Client: The target is a DUF4258 domain-containing protein from Myxococcales, possibly just one domain of it.

Target sequence: MKEPFDRNEAKKLVLKILNEGLTVFSRHAEEELAKDDLTTVDATNVLRAGKITEPAELERDTWRYRVHTERMVVVVSFVSESKLRIVTAWRKKK

Starting binder: DEISLPNGRQIEPIIKAVREIVENKGLPRDRKSYYSVIMDYLRANAEKFGIDPKDEEQIKRYAKFALETLLQEEQ

Predicted starting complex, target first:
């Protein structure tokens, strides 16, 4: 299938990659997590438990997907059907 | 410039092995003991997980991820 994925397709792919694929992050994403006192485990928990409720956003030729819980957002992109990149994450303001 | 995380199929056997080692050796079930055992396990088994045994930074990132996962499960 080709991007952009709808929210259900994107969520299914996130779950598949978390279980059996390759999940990566940049040093930038690691720094952003640290600013909010978040770990990479926190980010993967959001990806597993959260929901994609917004359309994909195209930025610099890559589609990005926001995964939400009530307290956090994690932004991912798909490098392939088997590789996902954590782009950034943050705690939501109340 | 990318740091990989263990996937679900990788993380489960790491945690299981580490718990067995800690139990069999009678080590304390605390962060320091778990981290030490995880690091030793990953150094000995790095190639099994597609990690260069000489890439200490990648080993440490896998270990920190496994440690945090393990500690959350023990809550």
């Amino acid at each position: 299938m080709k991007e952009p994925f709808d929210r259900n397709e994107a969520k299914k792919l996130v779950l598949k990659i978390l279980n059996e694929g390759l999940t990566v992050f940049s040093r930038h994403a690691e720094e952003e997590l640290a600013k909010d006192d978040l770990t990479t485990v926190d980010a993967t928990n959001v990806l597993r438990a959260g929901k994609i409720t917004e359309p994909a956003e195209l930025e610099r030729d890559t589609w990005r997907y926001r995964v939400h819980t009530e307290r956090m957002v994690v932004v991912v992109s798909f490098v392939s059907e088997s590789k996902l990149r954590i782009v950034t994450a943050w705690r939501k303001k109340k | 410039d990318e740091i990989s995380l263990p996937n679900g199929r990788q993380i489960e056997p790491i945690i299981k092995a580490v718990r067995e080692i800690v139990e069999n050796k009678g080590l304390p079930r605390d962060r320091k003991s778990y981290y030490s055992v995880i690091m030793d396990y990953l150094r000995a088994n790095a190639e099994k997980f597609g990690i260069d045994p000489k890439d200490e930074e990648q080993i440490k990132r896998y270990a920190k991820f496994a440690l945090e996962t393990l500690l959350q499960e023990e809550q």

Consultant: All the structures and binding effects that follow are computed predictions, not measurements.

Client: Would you class the binder mutation S4L as enhancing, neutral or detrimental for predicted affinity?

Consultant: Strongly detrimental. S4 sits in the binder's first strand and only grazes the target's L22, T23 and V24. With leucine there, no reliable bound arrangement emerges, so the contacts cannot explain the loss. The starting design remains the running best.

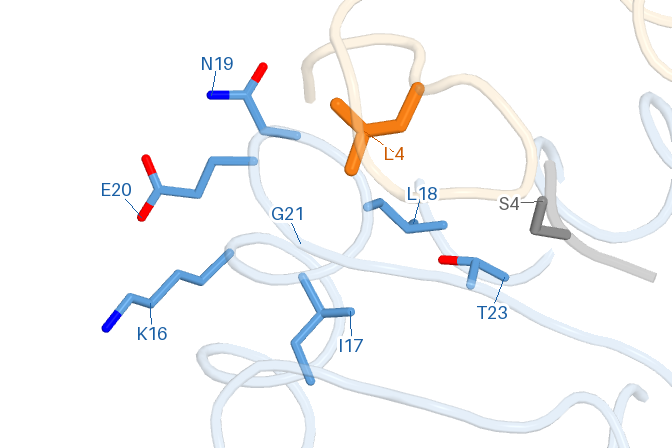
S4L laid onto the earlier pose near target residues K16 to G21 and T23, with the old side chain gray, the new one orange and the target's residues blue. These views use one predicted model apiece and draw its polar contacts as dashes; the description keeps to bonds found in a majority of the models.

Client: Is R9K expected to increase affinity for the target?

Consultant: No; no real change is expected. R9, in the binder's first helix, makes a backbone hydrogen bond with the target's N19, and both rests against and forms a salt bridge with its E20. Lysine does all of this too, suggesting that either long, positive side chain serves. The running best keeps R9.

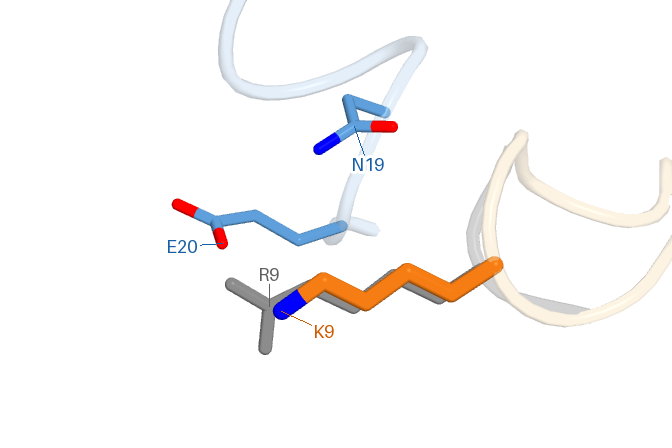
R9K with the target's N19 and E20.

Client: Where does E2Q fall in the predictions: stronger binder, weaker binder or no change?

Consultant: Weaker binder. E2, in the binder's opening loop, lies against the target's V24 and forms salt bridges with its K83 and R85. Glutamine keeps the V24 contact, but offers only a hydrogen bond to K83 in place of the bridges. Since the shapes are so similar, the missing negative charge is the likely cause.

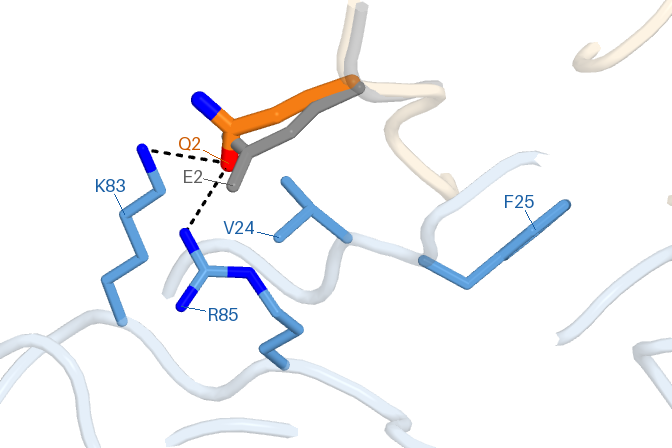
E2Q with the target's V24, F25, K83 and R85.

Client: Tell me whether L5M raises predicted binding.

Consultant: It doesn't; predicted binding is about flat. The binder's strand residue L5 makes a backbone hydrogen bond with the target's T23 and nestles against F25 and T40. Methionine keeps these and also presses on T23, T44 and I86. Both hydrophobic side chains seem to suit the site, and the wider reach brings no clear benefit, so L5 stays.

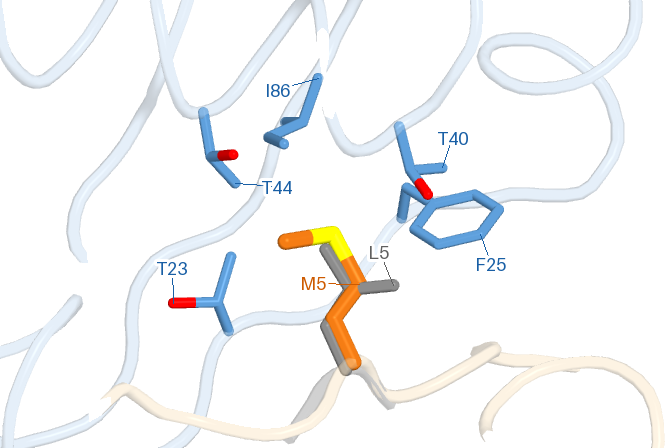
L5M with the target's T23, F25, T40, T44 and I86.

Client: Does F65H undermine what the running best already does well?

Consultant: No, it builds on it, with better predicted binding. F65, in the binder's third helix, lies across the target's helical residues T40, V41 and T44. Histidine covers the same patch and adds a hydrogen bond to T40. A ring with polar nitrogens plausibly suits these threonines better than a purely hydrophobic one. This variant becomes the running best.

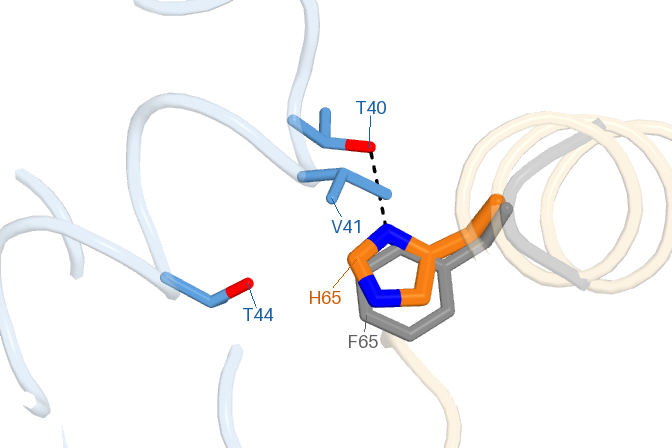
F65H with the target's T40, V41 and T44.

Client: If you tried S4M, what would you anticipate for binding?

Consultant: A predicted improvement. Where serine only brushes the target's strand, methionine settles against its L22, and that hydrophobic contact probably helps. Hydrophobicity cannot be the whole story, given leucine's result. Methionine's flexible, unbranched chain may fit better, though leucine was tried with F65 still in the binder. The running best now carries both S4M and F65H.

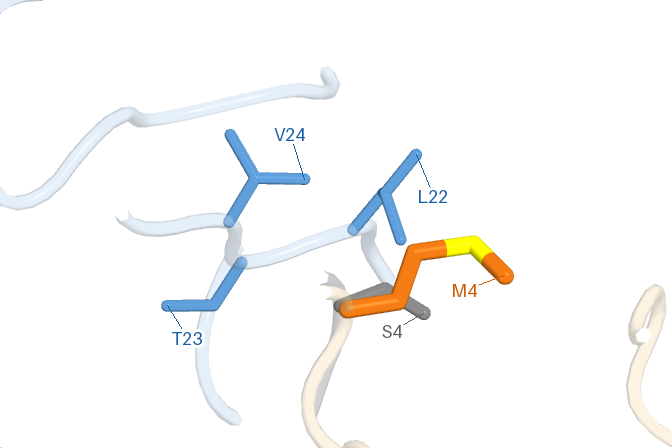
S4M with the target's L22, T23 and V24.

Client: How would you classify M4P: enhancing, neutral or detrimental?

Consultant: Detrimental, by a wide predicted margin. Proline gives up methionine's hold on the target's L22 and hardly reaches L22, T23 or V24. It also lacks a backbone NH and restricts the chain, which may strain a strand that pairs with the target on either side of this position. A new contact between the binder's I3 and the target's E30 does not compensate.

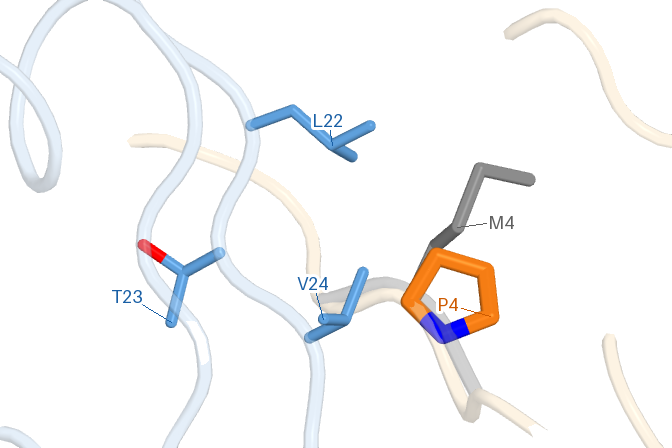
M4P with the target's L22, T23 and V24.

Client: Should we expect R61H to increase affinity?

Consultant: No; a large decrease is expected. R61, in the binder's third helix, forms a salt bridge with the target's E30, despite lying near the like-charged R27. The histidine variant has no dependable docked position. Histidine is shorter and mostly uncharged, so I infer that it cannot maintain the link to E30.

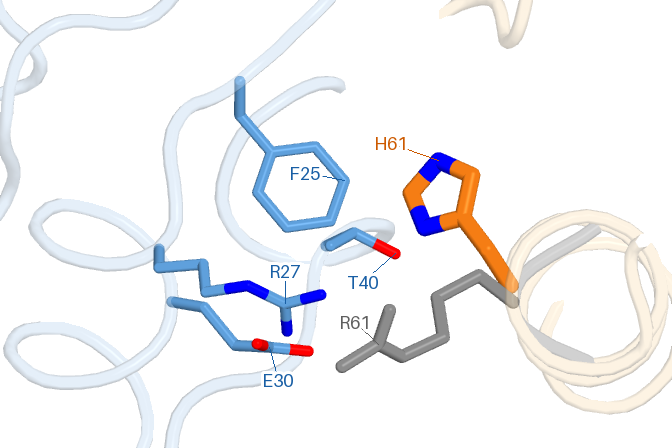
R61H laid onto the earlier pose, with the target's F25, R27, E30 and T40.

Client: Which bin does E2S go in: stronger binder, weaker binder or no change?

Consultant: A much weaker binder, as modelled. Serine loses the contact with the target's V24 and the salt bridges to K83 and R85. The binder adopts a different pose, with S2 lying against the target's F25 and hydrogen bonding to it backbone to backbone. Taken with E2Q, this suggests that both charge and reach matter here.

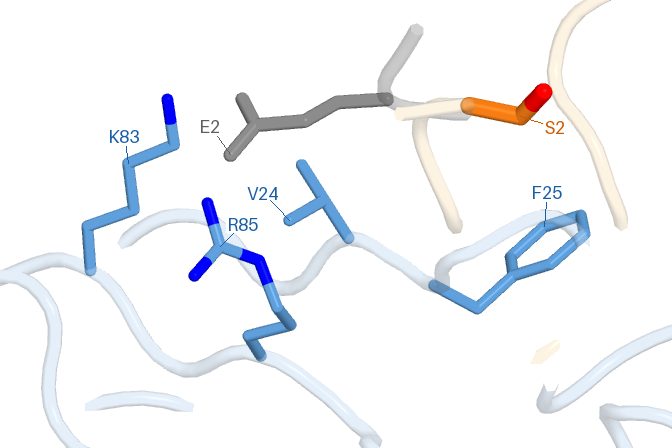
E2S with the target's V24, F25, K83 and R85.

Client: Say whether E68Q raises binding in the predictions.

Consultant: It doesn't; it lowers predicted binding sharply. E68, in the binder's third helix, leans on the target's V41, and with glutamine the complex cannot be placed with confidence. E68 has no salt bridge to the target to lose, and glutamine is nearly the same size, so the contacts leave this result unexplained.

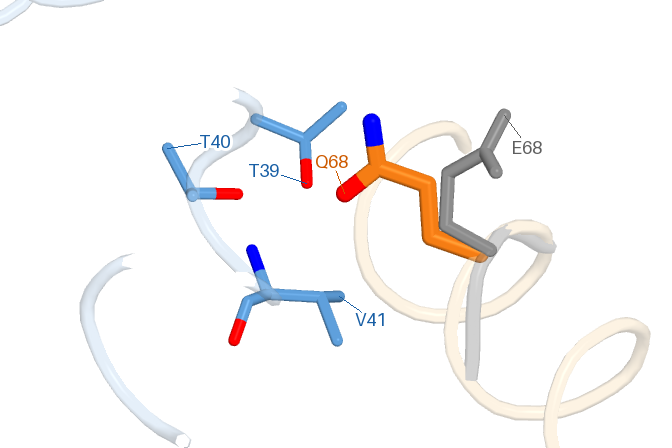
E68Q laid onto the earlier pose, with the target's T39, T40 and V41.

Client: Does L5Q undercut the running best's hold on the target?

Consultant: Yes, the predictions have it doing so severely. Leucine sits against the target's F25 and T40, beside its own backbone bond to T23, whereas the glutamine variant finds no convincing pose. Methionine is tolerated at a similar length, so the likely problem is a polar amide in a spot suited to hydrophobic side chains.

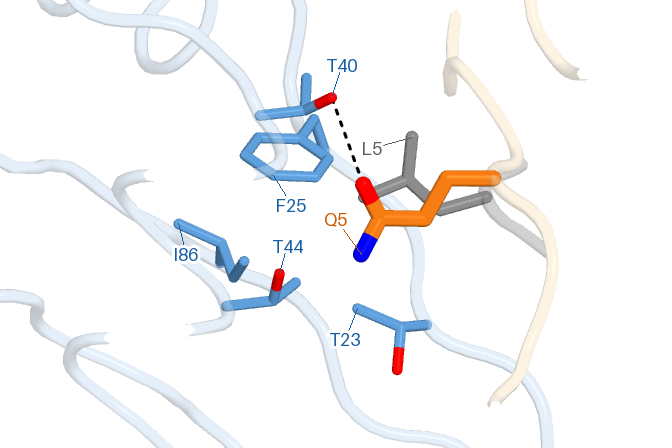
L5Q with the target's T23, F25, T40, T44 and I86.

Client: What outcome would you anticipate from I3F?

Consultant: A steep decline in predicted binding. The binder's strand residue I3 pairs its backbone with the target's F25 and also packs against that residue. Phenylalanine leaves the binding mode uncertain. It is hydrophobic too, so perhaps its ring is too bulky, or isoleucine's branched shape supports the strand better.

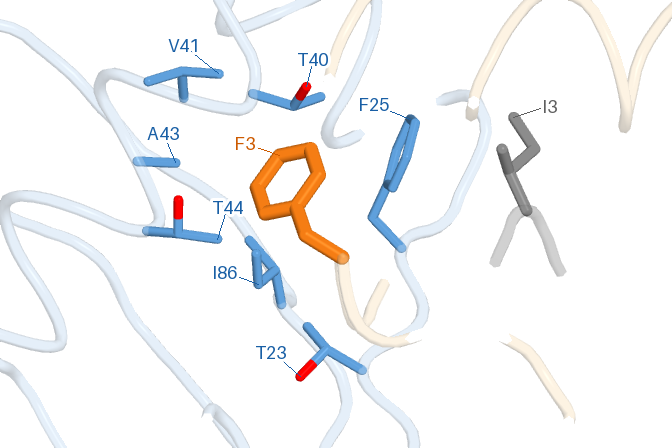
I3F laid onto the earlier pose, with the target's T23, F25, T40, V41, A43, T44 and I86.

Client: Is the predicted effect of D1E enhancing, neutral or detrimental?

Consultant: Markedly detrimental. In the running best, D1 at the binder's tip only skims the target's F25, S26 and R27. The longer glutamate forms a salt bridge with the target's R85, which looks like a gain. It might compete with the binder's E2 for that arginine, but the contacts do not establish why the variant fares so poorly.

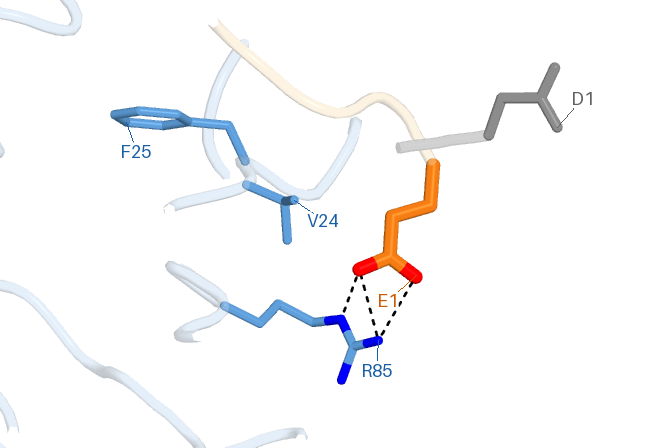
D1E with the target's V24, F25 and R85.

Client: Is an increase in affinity expected from R61K?

Consultant: No; about the same affinity is expected. Like arginine, lysine forms the salt bridge with the target's E30 while sitting near R27. The binder's D1 also picks up a salt bridge to R27, with no clear net benefit. Set beside histidine, this points to a need for a long, positive side chain. R61 stays in the running best.

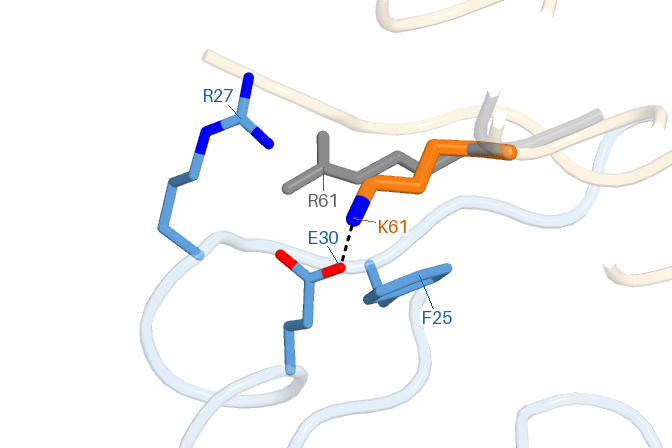
R61K with the target's F25, R27 and E30.

Client: How does L5H sort: stronger binder, weaker binder or no change?

Consultant: A far weaker binder, by prediction. No trustworthy pose replaces the one in which leucine meets the target's T23, F25 and T40. Histidine and glutamine both fare badly here while methionine holds level, which supports the idea that this site prefers a nonpolar side chain.

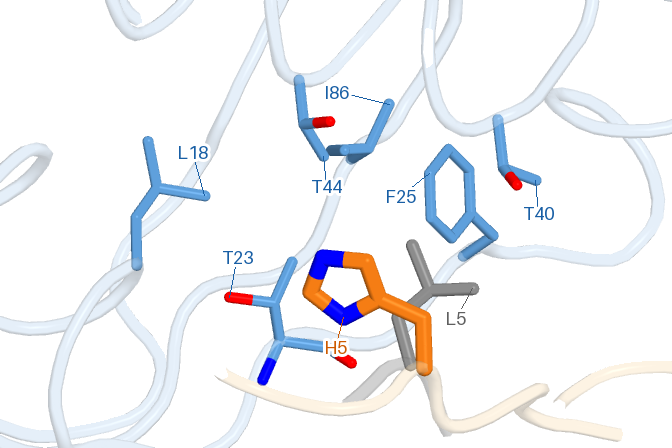
L5H with the target's L18, T23, F25, T40, T44 and I86.

Client: Does H65F raise modelled binding?

Consultant: It doesn't; modelled binding drops a long way. H65 rests on the target's T40, V41 and T44 and hydrogen bonds to T40, which phenylalanine's ring cannot do. The variant has no well-defined pose. The direction agrees with F65H, but the starting design does dock with F65, so the lost bond may not be the whole explanation. The residue at binder position 4 may matter too.

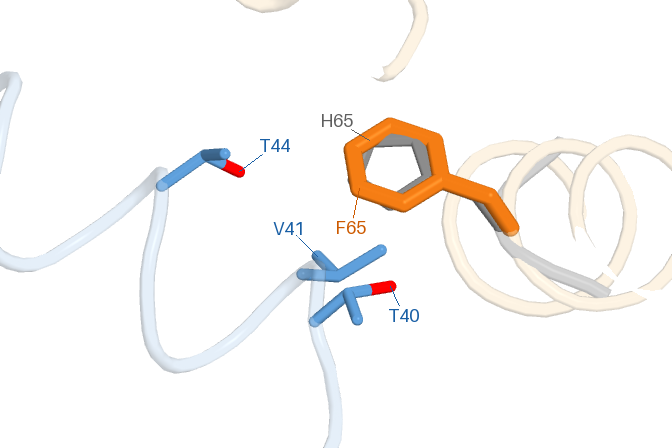
H65F laid onto the earlier pose, with the target's T40, V41 and T44.

Client: Does G8I undermine the running best?

Consultant: Yes, it weakens predicted binding. G8, at the start of the binder's first helix, makes backbone hydrogen bonds with the target's L18 and N19. Isoleucine keeps them and adds side-chain contact with both. The binder's I3 also gains contact with the target's E30, and its N7 bonds to the backbone of the target's E20. These additions do not explain a decline; possibly the backbone here is more comfortable as glycine.

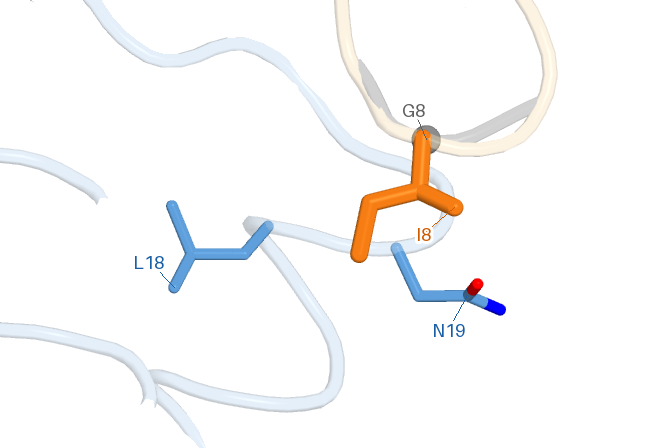
G8I with the target's L18 and N19.

Client: If you put Q72S into the binder, what would you expect?

Consultant: A large decline in computed binding. Q72, in the binder's third helix, hydrogen bonds to the target's N45, while serine makes no lasting contact with the target. Serine can form hydrogen bonds too, but is probably too short to span this gap.

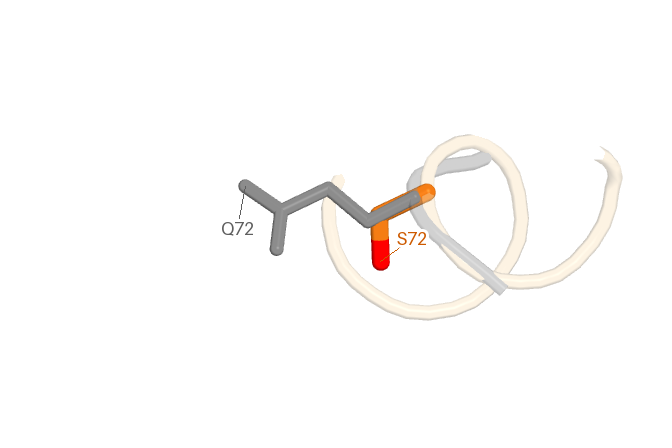
Q72S with the old binder laid onto the new pose, and no target residue close enough to be drawn.

Client: Which design comes out best overall?

Consultant: The one carrying S4M and F65H. Its predicted binding is far better than the starting design's, and its interface is modelled with confidence.

Final binder: DEIMLPNGRQIEPIIKAVREIVENKGLPRDRKSYYSVIMDYLRANAEKFGIDPKDEEQIKRYAKHALETLLQEEQ

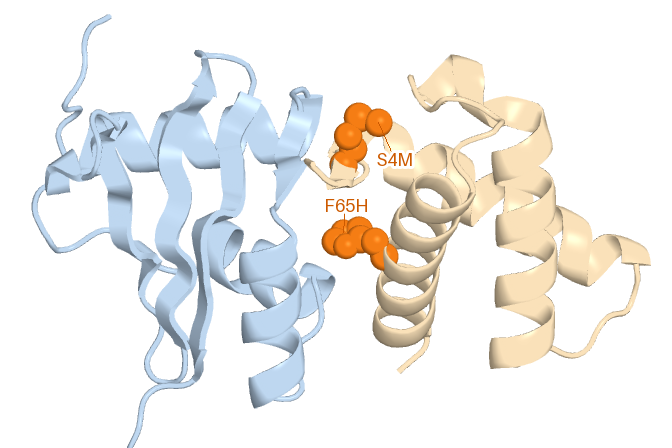
The whole final complex, with the target pale blue, the binder pale orange and the side chains changed by S4M and F65H as orange spheres.

Client: So what does this target want from a binder?

Consultant: The predictions favor a binder strand paired with the target's T23 and F25, with isoleucine at position 3, methionine at 4 against the target's L22, and leucine or methionine at 5. Around that strand, they favor glutamate at binder position 2 for the target's K83 and R85, glycine at 8 beside its L18 and N19, and arginine or lysine at 9 for its E20.

On the binder's third helix, they favor arginine or lysine at 61 for the target's E30, histidine at 65 to cover T40, V41 and T44 and bond to T40, glutamate at 68 against V41, and glutamine at 72 to reach N45.

They argue against polar side chains at binder position 5, proline at 4 and phenylalanine at 3 or 65, and against removing the charge at 2, 61 or 68 or shortening 72. Leucine at 4 also fares badly, though it is tried only alongside F65. Extra contacts alone are a poor guide: L5M, D1E and G8I all add some, and none improves predicted binding.